User: The target is a DUF1798 family protein from Bacillaceae: MAIQIVQLKRQINELRALNEEAYHNFHKYRLGEDEADFYEDVKPFADCVREKLEETVSHILRFLERAKPAYVHPQQIDQLAENFEMVSVTCFQKDTKKKRFNEQYKSIEYTLSMVLQAIEEENKQE

The starting minibinder is: MDFRVPRRVPQEIAVADFGPNSKSIAYLANRLLALIEQAENAGSPAERAEIETRFERLFRVAIKNVLQTLGLDGDDDN

In silico complex, binder last:
Amino acid sequence: MAIQIVQLKRQINELRALNEEAYHNFHKYRLGEDEADFYEDVKPFADCVREKLEETVSHILRFLERAKPAYVHPQQIDQLAENFEMVSVTCFQKDTKKKRFNEQYKSIEYTLSMVLQAIEEENKQE
Amino acid sequence: MDFRVPRRVPQEIAVADFGPNSKSIAYLANRLLALIEQAENAGSPAERAEIETRFERLFRVAIKNVLQTLGLDGDDDN
Repeated sequence: MAIQIVQLKRQINELRALNEEAYHNFHKYRLGEDEADFYEDVKPFADCVREKLEETVSHILRFLERAKPAYVHPQQIDQLAENFEMVSVTCFQKDTKKKRFNEQYKSIEYTLSMVLQAIEEENKQE
Repeated sequence: MDFRVPRRVPQEIAVADFGPNSKSIAYLANRLLALIEQAENAGSPAERAEIETRFERLFRVAIKNVLQTLGLDGDDDN
């Protein structure tokens, strides 16, 4: 259990880093002065996000089923997955609306930070 | 299998068929095609159902992306 918790925290922090990378891509490509290459930029990043997201979401959901924290629910994890799948590709588009991207970016970070908090609180009970 | 039976849809949509602002759509389309193939090759009903759930979610993402790209979703007035 302790090793799985350390691995889950690492996986969540990897997702947070990918969300930051999406934010940087958004600012890099949003004005159209740079153009992303499909094979060098878009596909590798989106594939990486998808792979890490799928693995980590399943681990988060199993953690929530056991710990049942009052402030994080599986519905938020489903929304996290949808938002992340969206930003992983829209961060390369020049016409992505800034307000929409920022709302998704912040929602992803908030949900991940709440899961980390729940993990830390569960660890204190051990 | 009869060699005259065409493969279903091409295994991958060529990126060159999309303009420079549509690479995200190309990625999503290719991802959806891959999920169709995975569902066809699923080894159990449970595996197929899981793949179909991922397909449905990604399809919603793709539709939202298209509407957003075309300016038809109503969010964020410029």

All structures and binding effects here are predictions from computer-modelled interfaces, not measurements.

Is the binder's Val61 to Trp mutant predicted to bind more strongly?

Advisor: No, it is predicted to be far weaker. Val61, on the binder's third helix, nestles against the target's Glu82, Glu85 and Met86. With Trp there, no reliable bound arrangement emerges, probably because the large ring does not fit. The starting design remains the current lead.

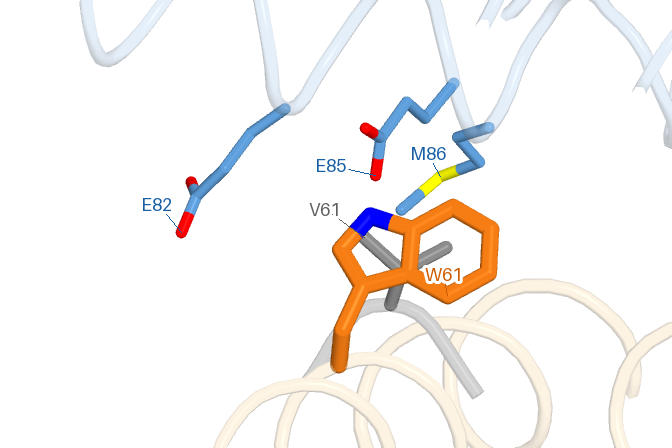
Val61 to Trp, with the old side chain gray, the new one orange, and target residues Glu82, Glu85 and Met86 blue. In every panel, a dashed line is a polar contact in that particular model; the description keeps to bonds found in a majority of the models.

User: Is the version with Tyr27 to Asn and Arg54 to Lys better than the current lead?

Advisor: No, it is modelled as a much poorer binder, and its placement on the target is uncertain. Tyr27, on the binder's second helix, lies against the target's Phe38, Lys43, Ala46, Asp47 and Val89, hydrogen bonding to Asp47 and the Ala46 backbone. Binder Arg54 forms a salt bridge with target Glu54. Lys keeps that charge whereas Asn gives up the ring, so position 27 is the likelier cause, though neither swap is tested alone.

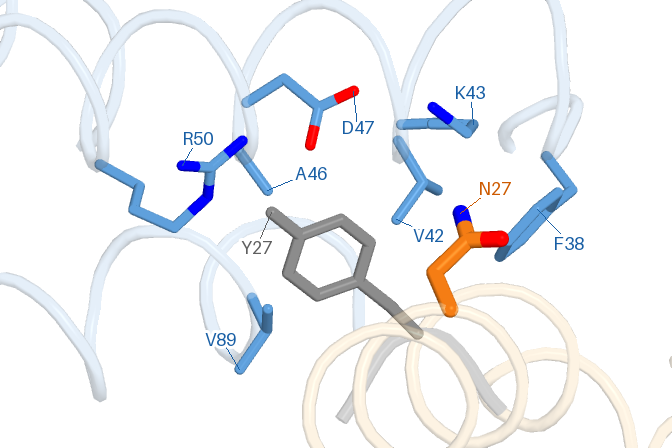
Tyr27 to Asn, laid onto the earlier pose, near target Phe38, Lys43, Ala46 and Asp47.

User: Do Ser24 to Pro and Asn41 to Arg make predicted binding stronger or weaker?

Advisor: Stronger, in the prediction. On the second helix, Pro24 gives up serine's hydrogen bonds to the target's Gln93 and Val89 backbone but still touches both residues. Arg41 makes no lasting target contact. Binder Asn21 gains a backbone hydrogen bond to target Gln93, while binder Lys23 and Asp75 lose salt bridges to target Glu35 and Arg100. Proline may steady the start of the helix, but the credit cannot be divided. Both swaps enter the current lead.

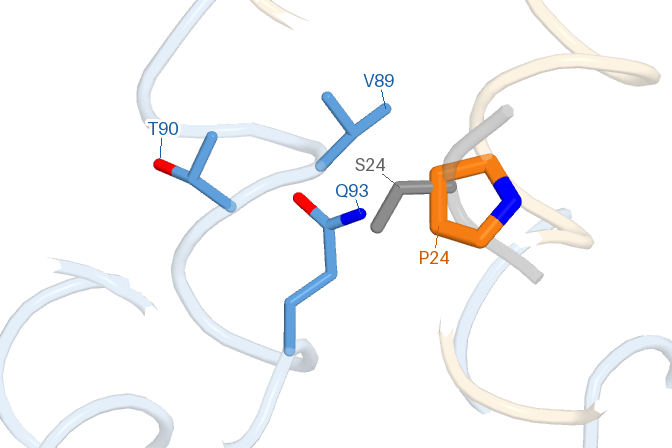
Ser24 to Pro beside target Val89, Thr90 and Gln93.

User: Does Asp76 to Pro weaken or strengthen the modelled grip?

Advisor: It greatly weakens the modelled grip. Asp76, in the binder's tail loop, rests against target Lys97, whereas Pro finds no steady partner. Losing that contact or stiffening the tail may be costly in this particular design.

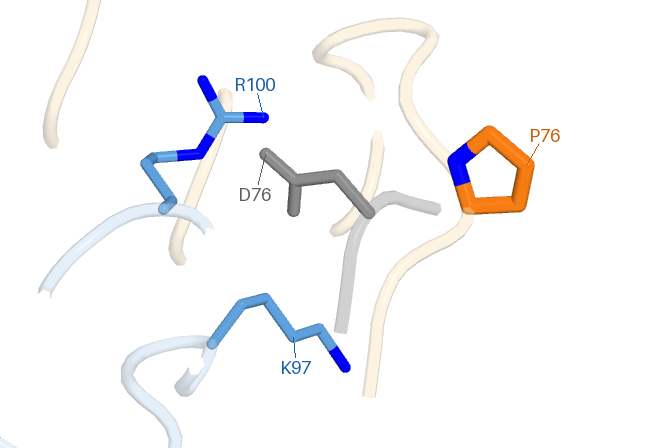
Asp76 to Pro with target Lys97 and Arg100.

User: State whether Tyr27 to Asp is favourable or unfavourable.

Advisor: It is predicted to be very unfavourable. Asp still touches target Phe38 and forms a salt bridge with Lys43, but it loses the target's Ala46 and Val89 and puts a negative charge beside Asp47, formerly a hydrogen-bond partner. Binder Asn21 also lets go of target Gln93. The new salt bridge apparently cannot make up for the repulsion and the missing ring.

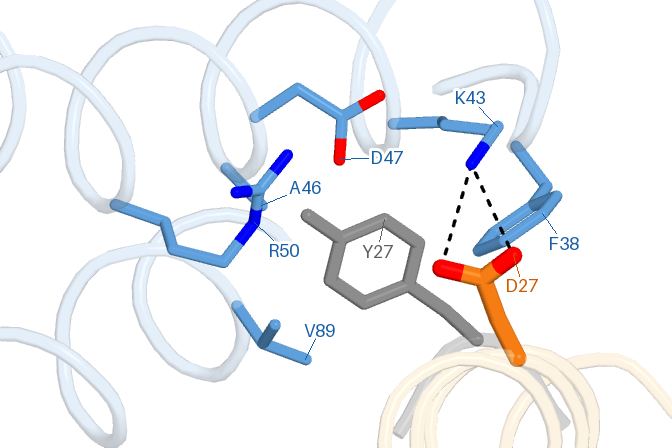
Tyr27 to Asp among target Phe38, Lys43, Ala46 and Asp47.

User: Is the mutant with Arg54 to Glu and Val61 to Ile expected to bind more strongly?

Advisor: No, it is expected to be far weaker. Ile61 keeps valine's neighbours. The binder's new Glu54 pairs with target Arg50 but sits near the target's own Glu54 and Glu85, and binder Arg57 loses its hold on target Asp78 and Ala81. Charge repulsion is a plausible cause, although the extra bulk of Ile could contribute.

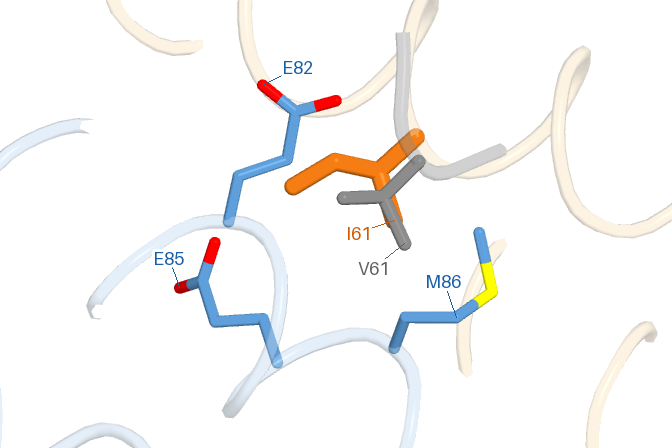
Val61 to Ile against target Glu82, Glu85 and Met86.

User: Is the version with Pro20 to Lys and Lys23 to Glu better than the current lead?

Advisor: No, its computed binding is much poorer. Loop position 20 still touches target Glu35, and helix position 23 still touches target Phe38, so the contacts do not explain it. An acid near target Glu35, or a looser loop without proline, might be responsible.

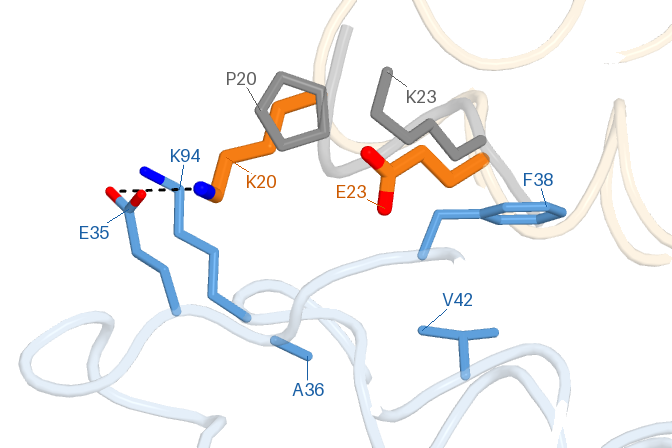
Pro20 to Lys and Lys23 to Glu near target Glu35, Ala36 and Phe38.

User: Is the Glu56 to Ala mutant predicted to be stronger or weaker?

Advisor: It is predicted to be stronger, and becomes the current lead. Neither residue at this third-helix position steadily touches the target, so the effect seems indirect. Binder Arg60 now leans on target Glu82, and binder Gln68 hydrogen bonds to target Gln93 and Asp95, while binder Pro20 and Asn21 lose contacts. Alanine favours helices and may help this one settle.

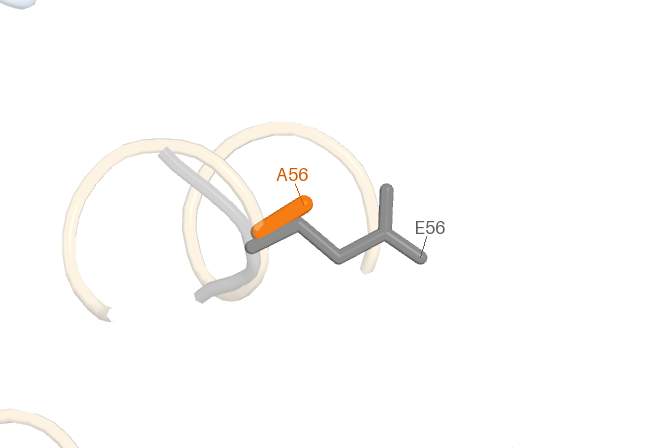
Glu56 to Ala, with no target residue close enough to draw.

User: Does Asp77 to Leu weaken or strengthen the modelled grip?

Advisor: Neither, the modelled grip is essentially unchanged. Asp77 in the tail touches target Lys99 and hydrogen bonds to the backbone of target Arg100, while Leu only grazes target Lys97. Those contacts appear dispensable, and the swap is not kept.

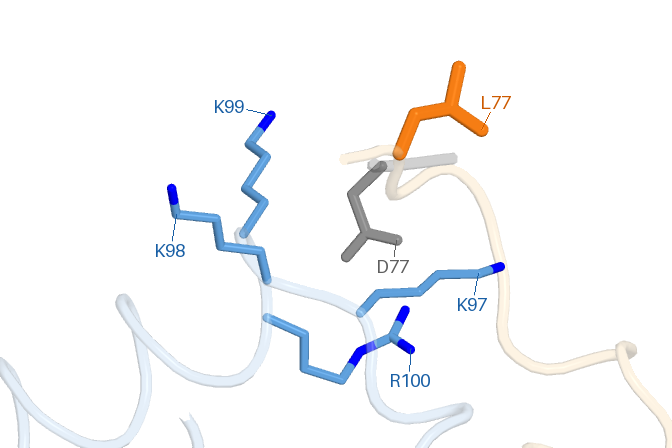
Asp77 to Leu beside target Lys97, Lys98, Lys99 and Arg100.

User: State whether Tyr27 to Pro with Arg60 to Tyr is favourable or unfavourable.

Advisor: It is computed to be strongly unfavourable, with no dependable binding position. The binder loses both the Tyr27 ring and the Arg60 charge that pairs with target Asp78 and Glu82. Proline this far into a helix may also distort it. Either swap could account for the drop.

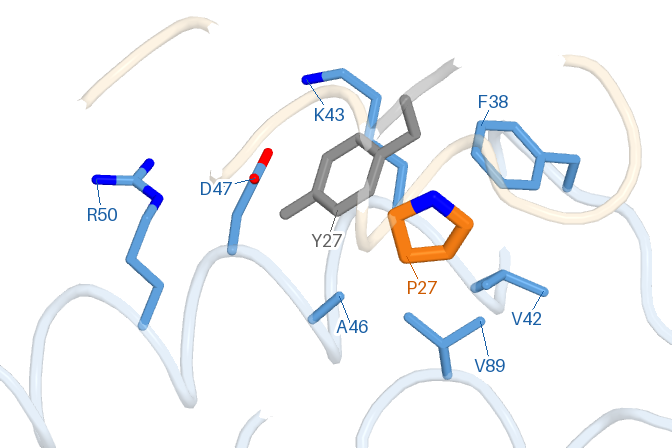
Tyr27 to Pro, laid onto the earlier pose, near target Phe38, Lys43, Ala46 and Asp47.

User: Is the Pro10 to Thr mutant predicted to bind more strongly?

Advisor: Yes, it is predicted to be stronger, and becomes the current lead. Position 10, in the first helix, has no stable target contact before or after. Binder Gln68 gains contact with target Thr96 and loses its hydrogen bond to target Gln93, which hardly explains the gain. Removing proline may let the first helix form more regularly.

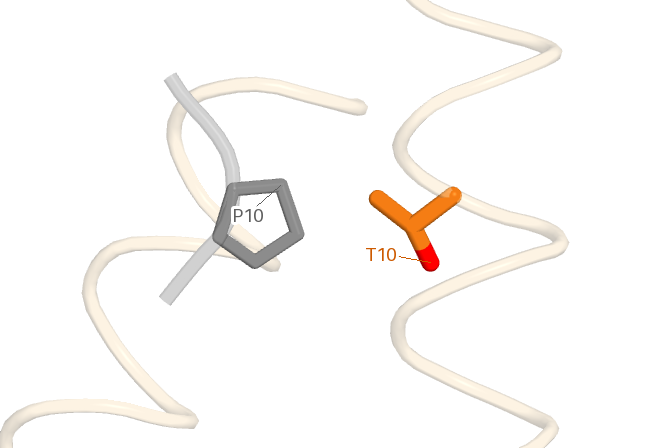
Pro10 to Thr, with the old binder laid onto the new pose and no target residue near enough to draw.

User: Is the Asp76 to Trp version better than the current lead?

Advisor: No, they are predicted to be on par. Asp76 now forms a salt bridge with target Arg100. Trp still lies against that arginine, and binder Asp77 takes over the salt bridge, which may compensate. The current lead keeps Asp76.

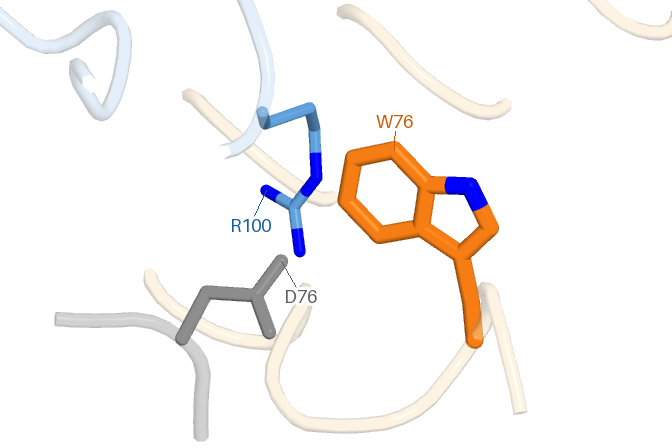
Asp76 to Trp beside target Arg100, with the old binder laid onto the new pose.

User: Made on the current lead, is Asp76 to Pro expected to be stronger or weaker?

Advisor: Neither, it is expected to bind about as well. Pro loses the salt bridge to target Arg100 and makes no lasting contact. The same swap is very costly before Glu56 to Ala and Pro10 to Thr are present, so its effect seems to depend on the rest of the binder. The contacts do not show why.

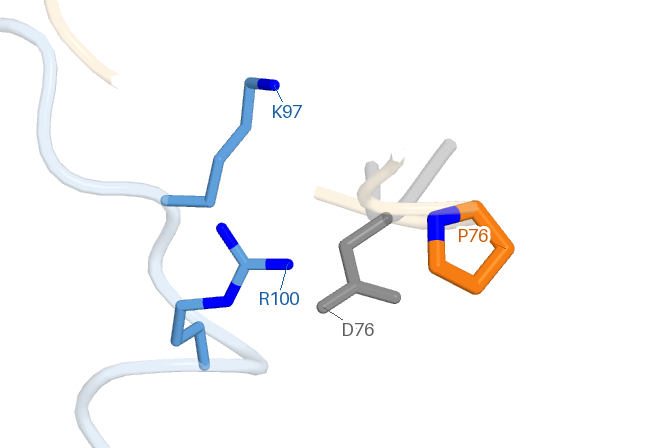
Asp76 to Pro near target Lys97 and Arg100.

User: Does Pro24 to Gln weaken or strengthen the modelled grip?

Advisor: Neither, the modelled grip is much the same. Pro24 now sits against target Phe38, whereas Gln reaches target Val89 and Gln93, and binder Gln68 and Asp73 shed some contact. Proline stays, but it does not appear essential.

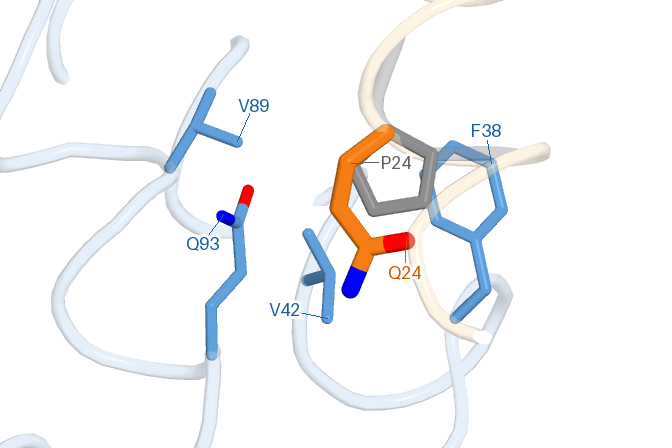
Pro24 to Gln among target Phe38, Val42, Val89 and Gln93.

User: State whether Lys23 to Met with Thr53 to His is favourable or unfavourable.

Advisor: Neither; the prediction looks neutral. Met23 lies against target Phe38 and Tyr39 just as Lys does, suggesting that these rings mainly use lysine's hydrocarbon stem. His53, on the third helix, hydrogen bonds to target Asp78, which Thr only brushes. The pair brings no net gain and is not kept.

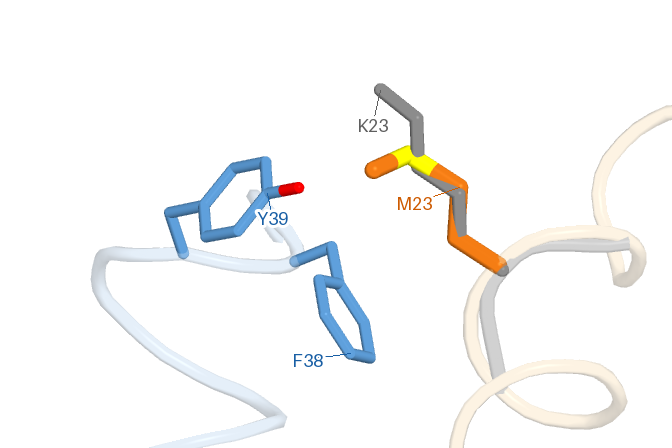
Lys23 to Met against target Phe38 and Tyr39.

User: Is the Gln68 to Ser mutant predicted to bind more strongly?

Advisor: No, it is predicted to bind about as well. Gln68, late in the third helix, hydrogen bonds to target Asp95 and Thr96, while the shorter Ser only skims target Arg100. Binder Asp73 also loses contacts with target Lys97 and Arg100. Such polar contacts may add little because water competes for them.

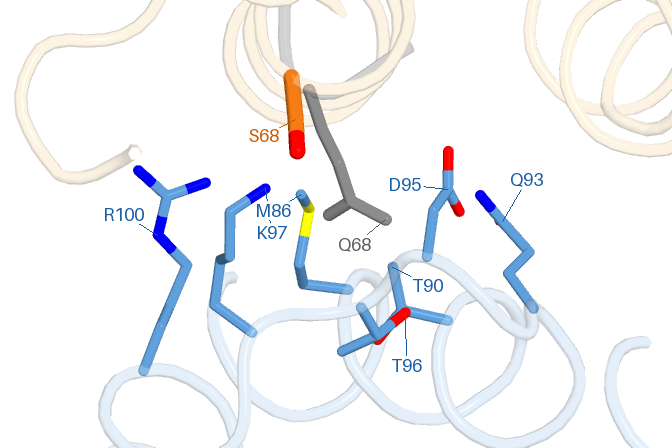
Gln68 to Ser near target Gln93, Asp95, Thr96 and Arg100.

User: Is the version with Lys23 to Leu and Asp76 to Gly better than the current lead?

Advisor: No, their computed binding is on par. Leu23 keeps the contact with target Phe38 and Tyr39, as suits a nonpolar side chain. Gly76 drops the salt bridge to target Arg100, again suggesting that this design can spare it.

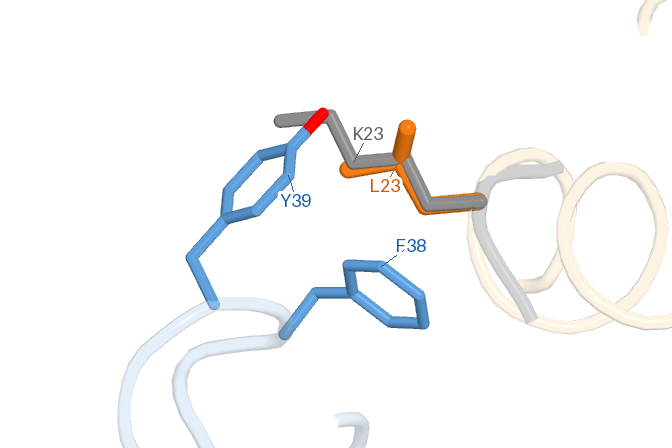
Lys23 to Leu against target Phe38 and Tyr39.

User: Is the Arg57 to Lys mutant predicted to be stronger or weaker?

Advisor: It is predicted to be far weaker. Arg57, on the third helix, forms a salt bridge with target Asp78 and lies along target Ala81 and Glu82. Lys holds none of these. Binder Arg60 also loses its bridge to Asp78, and binder Lys23 and Pro24 slip off target Tyr39 and Phe38 respectively. Since the charge is unchanged, arginine's reach and broad hydrogen-bonding tip probably matter.

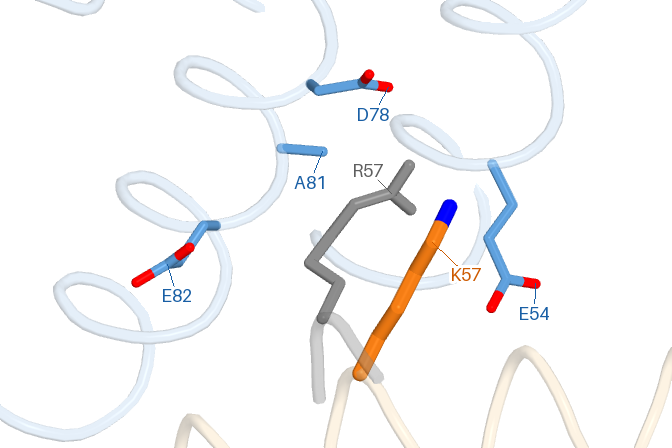
Arg57 to Lys near target Glu54, Asp78, Ala81 and Glu82.

User: Do Gln38 to Glu and Leu67 to Ala weaken or strengthen the modelled grip?

Advisor: Neither, the modelled grip is essentially unchanged. These binder positions, on the second and third helices, have no steady target contact before or after, which may be why. The current lead stands.

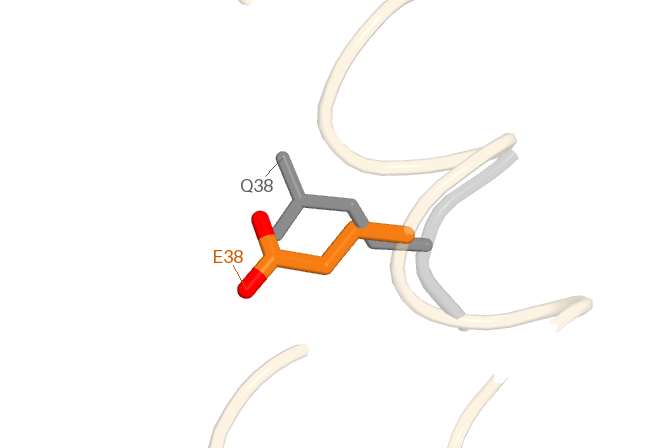
Gln38 to Glu, with no target residue close enough to draw.

User: Which design is best overall?

Advisor: The one carrying Pro10 to Thr, Ser24 to Pro, Asn41 to Arg and Glu56 to Ala. It is predicted to bind far better than the start, with a confidently modelled interface.

Its sequence is: MDFRVPRRVTQEIAVADFGPNSKPIAYLANRLLALIEQAERAGSPAERAEIETRFARLFRVAIKNVLQTLGLDGDDDN

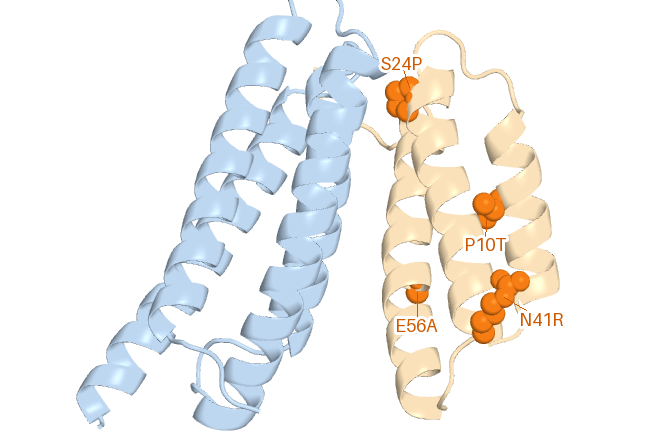
The final complex, with the target pale blue, the binder pale orange and the side chains that differ from the start as orange spheres.

User: What does this target want from a binder?

Advisor: The predictions favour two anchoring helices. One presents Tyr27, whose ring and hydroxyl suit the target surface around Phe38, Lys43, Ala46 and Asp47. The other presents Arg57, supported by Arg60 and Lys64, to the acidic patch of target Asp78 and Glu82, with compact Val61 against target Glu82, Glu85 and Met86.

Binder position 23 accepts Lys, Met or Leu against the target's aromatic rings, and position 24 accepts Pro or Gln. Gln68 and the acidic tail meet the target from Asp95 to Arg100, yet binder positions 68, 76 and 77 tolerate swaps in the later designs. Positions outside the interface also deserve attention, since Thr10 and Ala56 each improve predicted binding.

The predictions argue against Asp at binder position 27, Lys at 57 and Trp at 61, and call for caution with Pro at 76. On the weaker evidence of paired swaps, they also disfavour Asn or Pro at 27, and acids at 23 or 54, where the target has acidic residues nearby.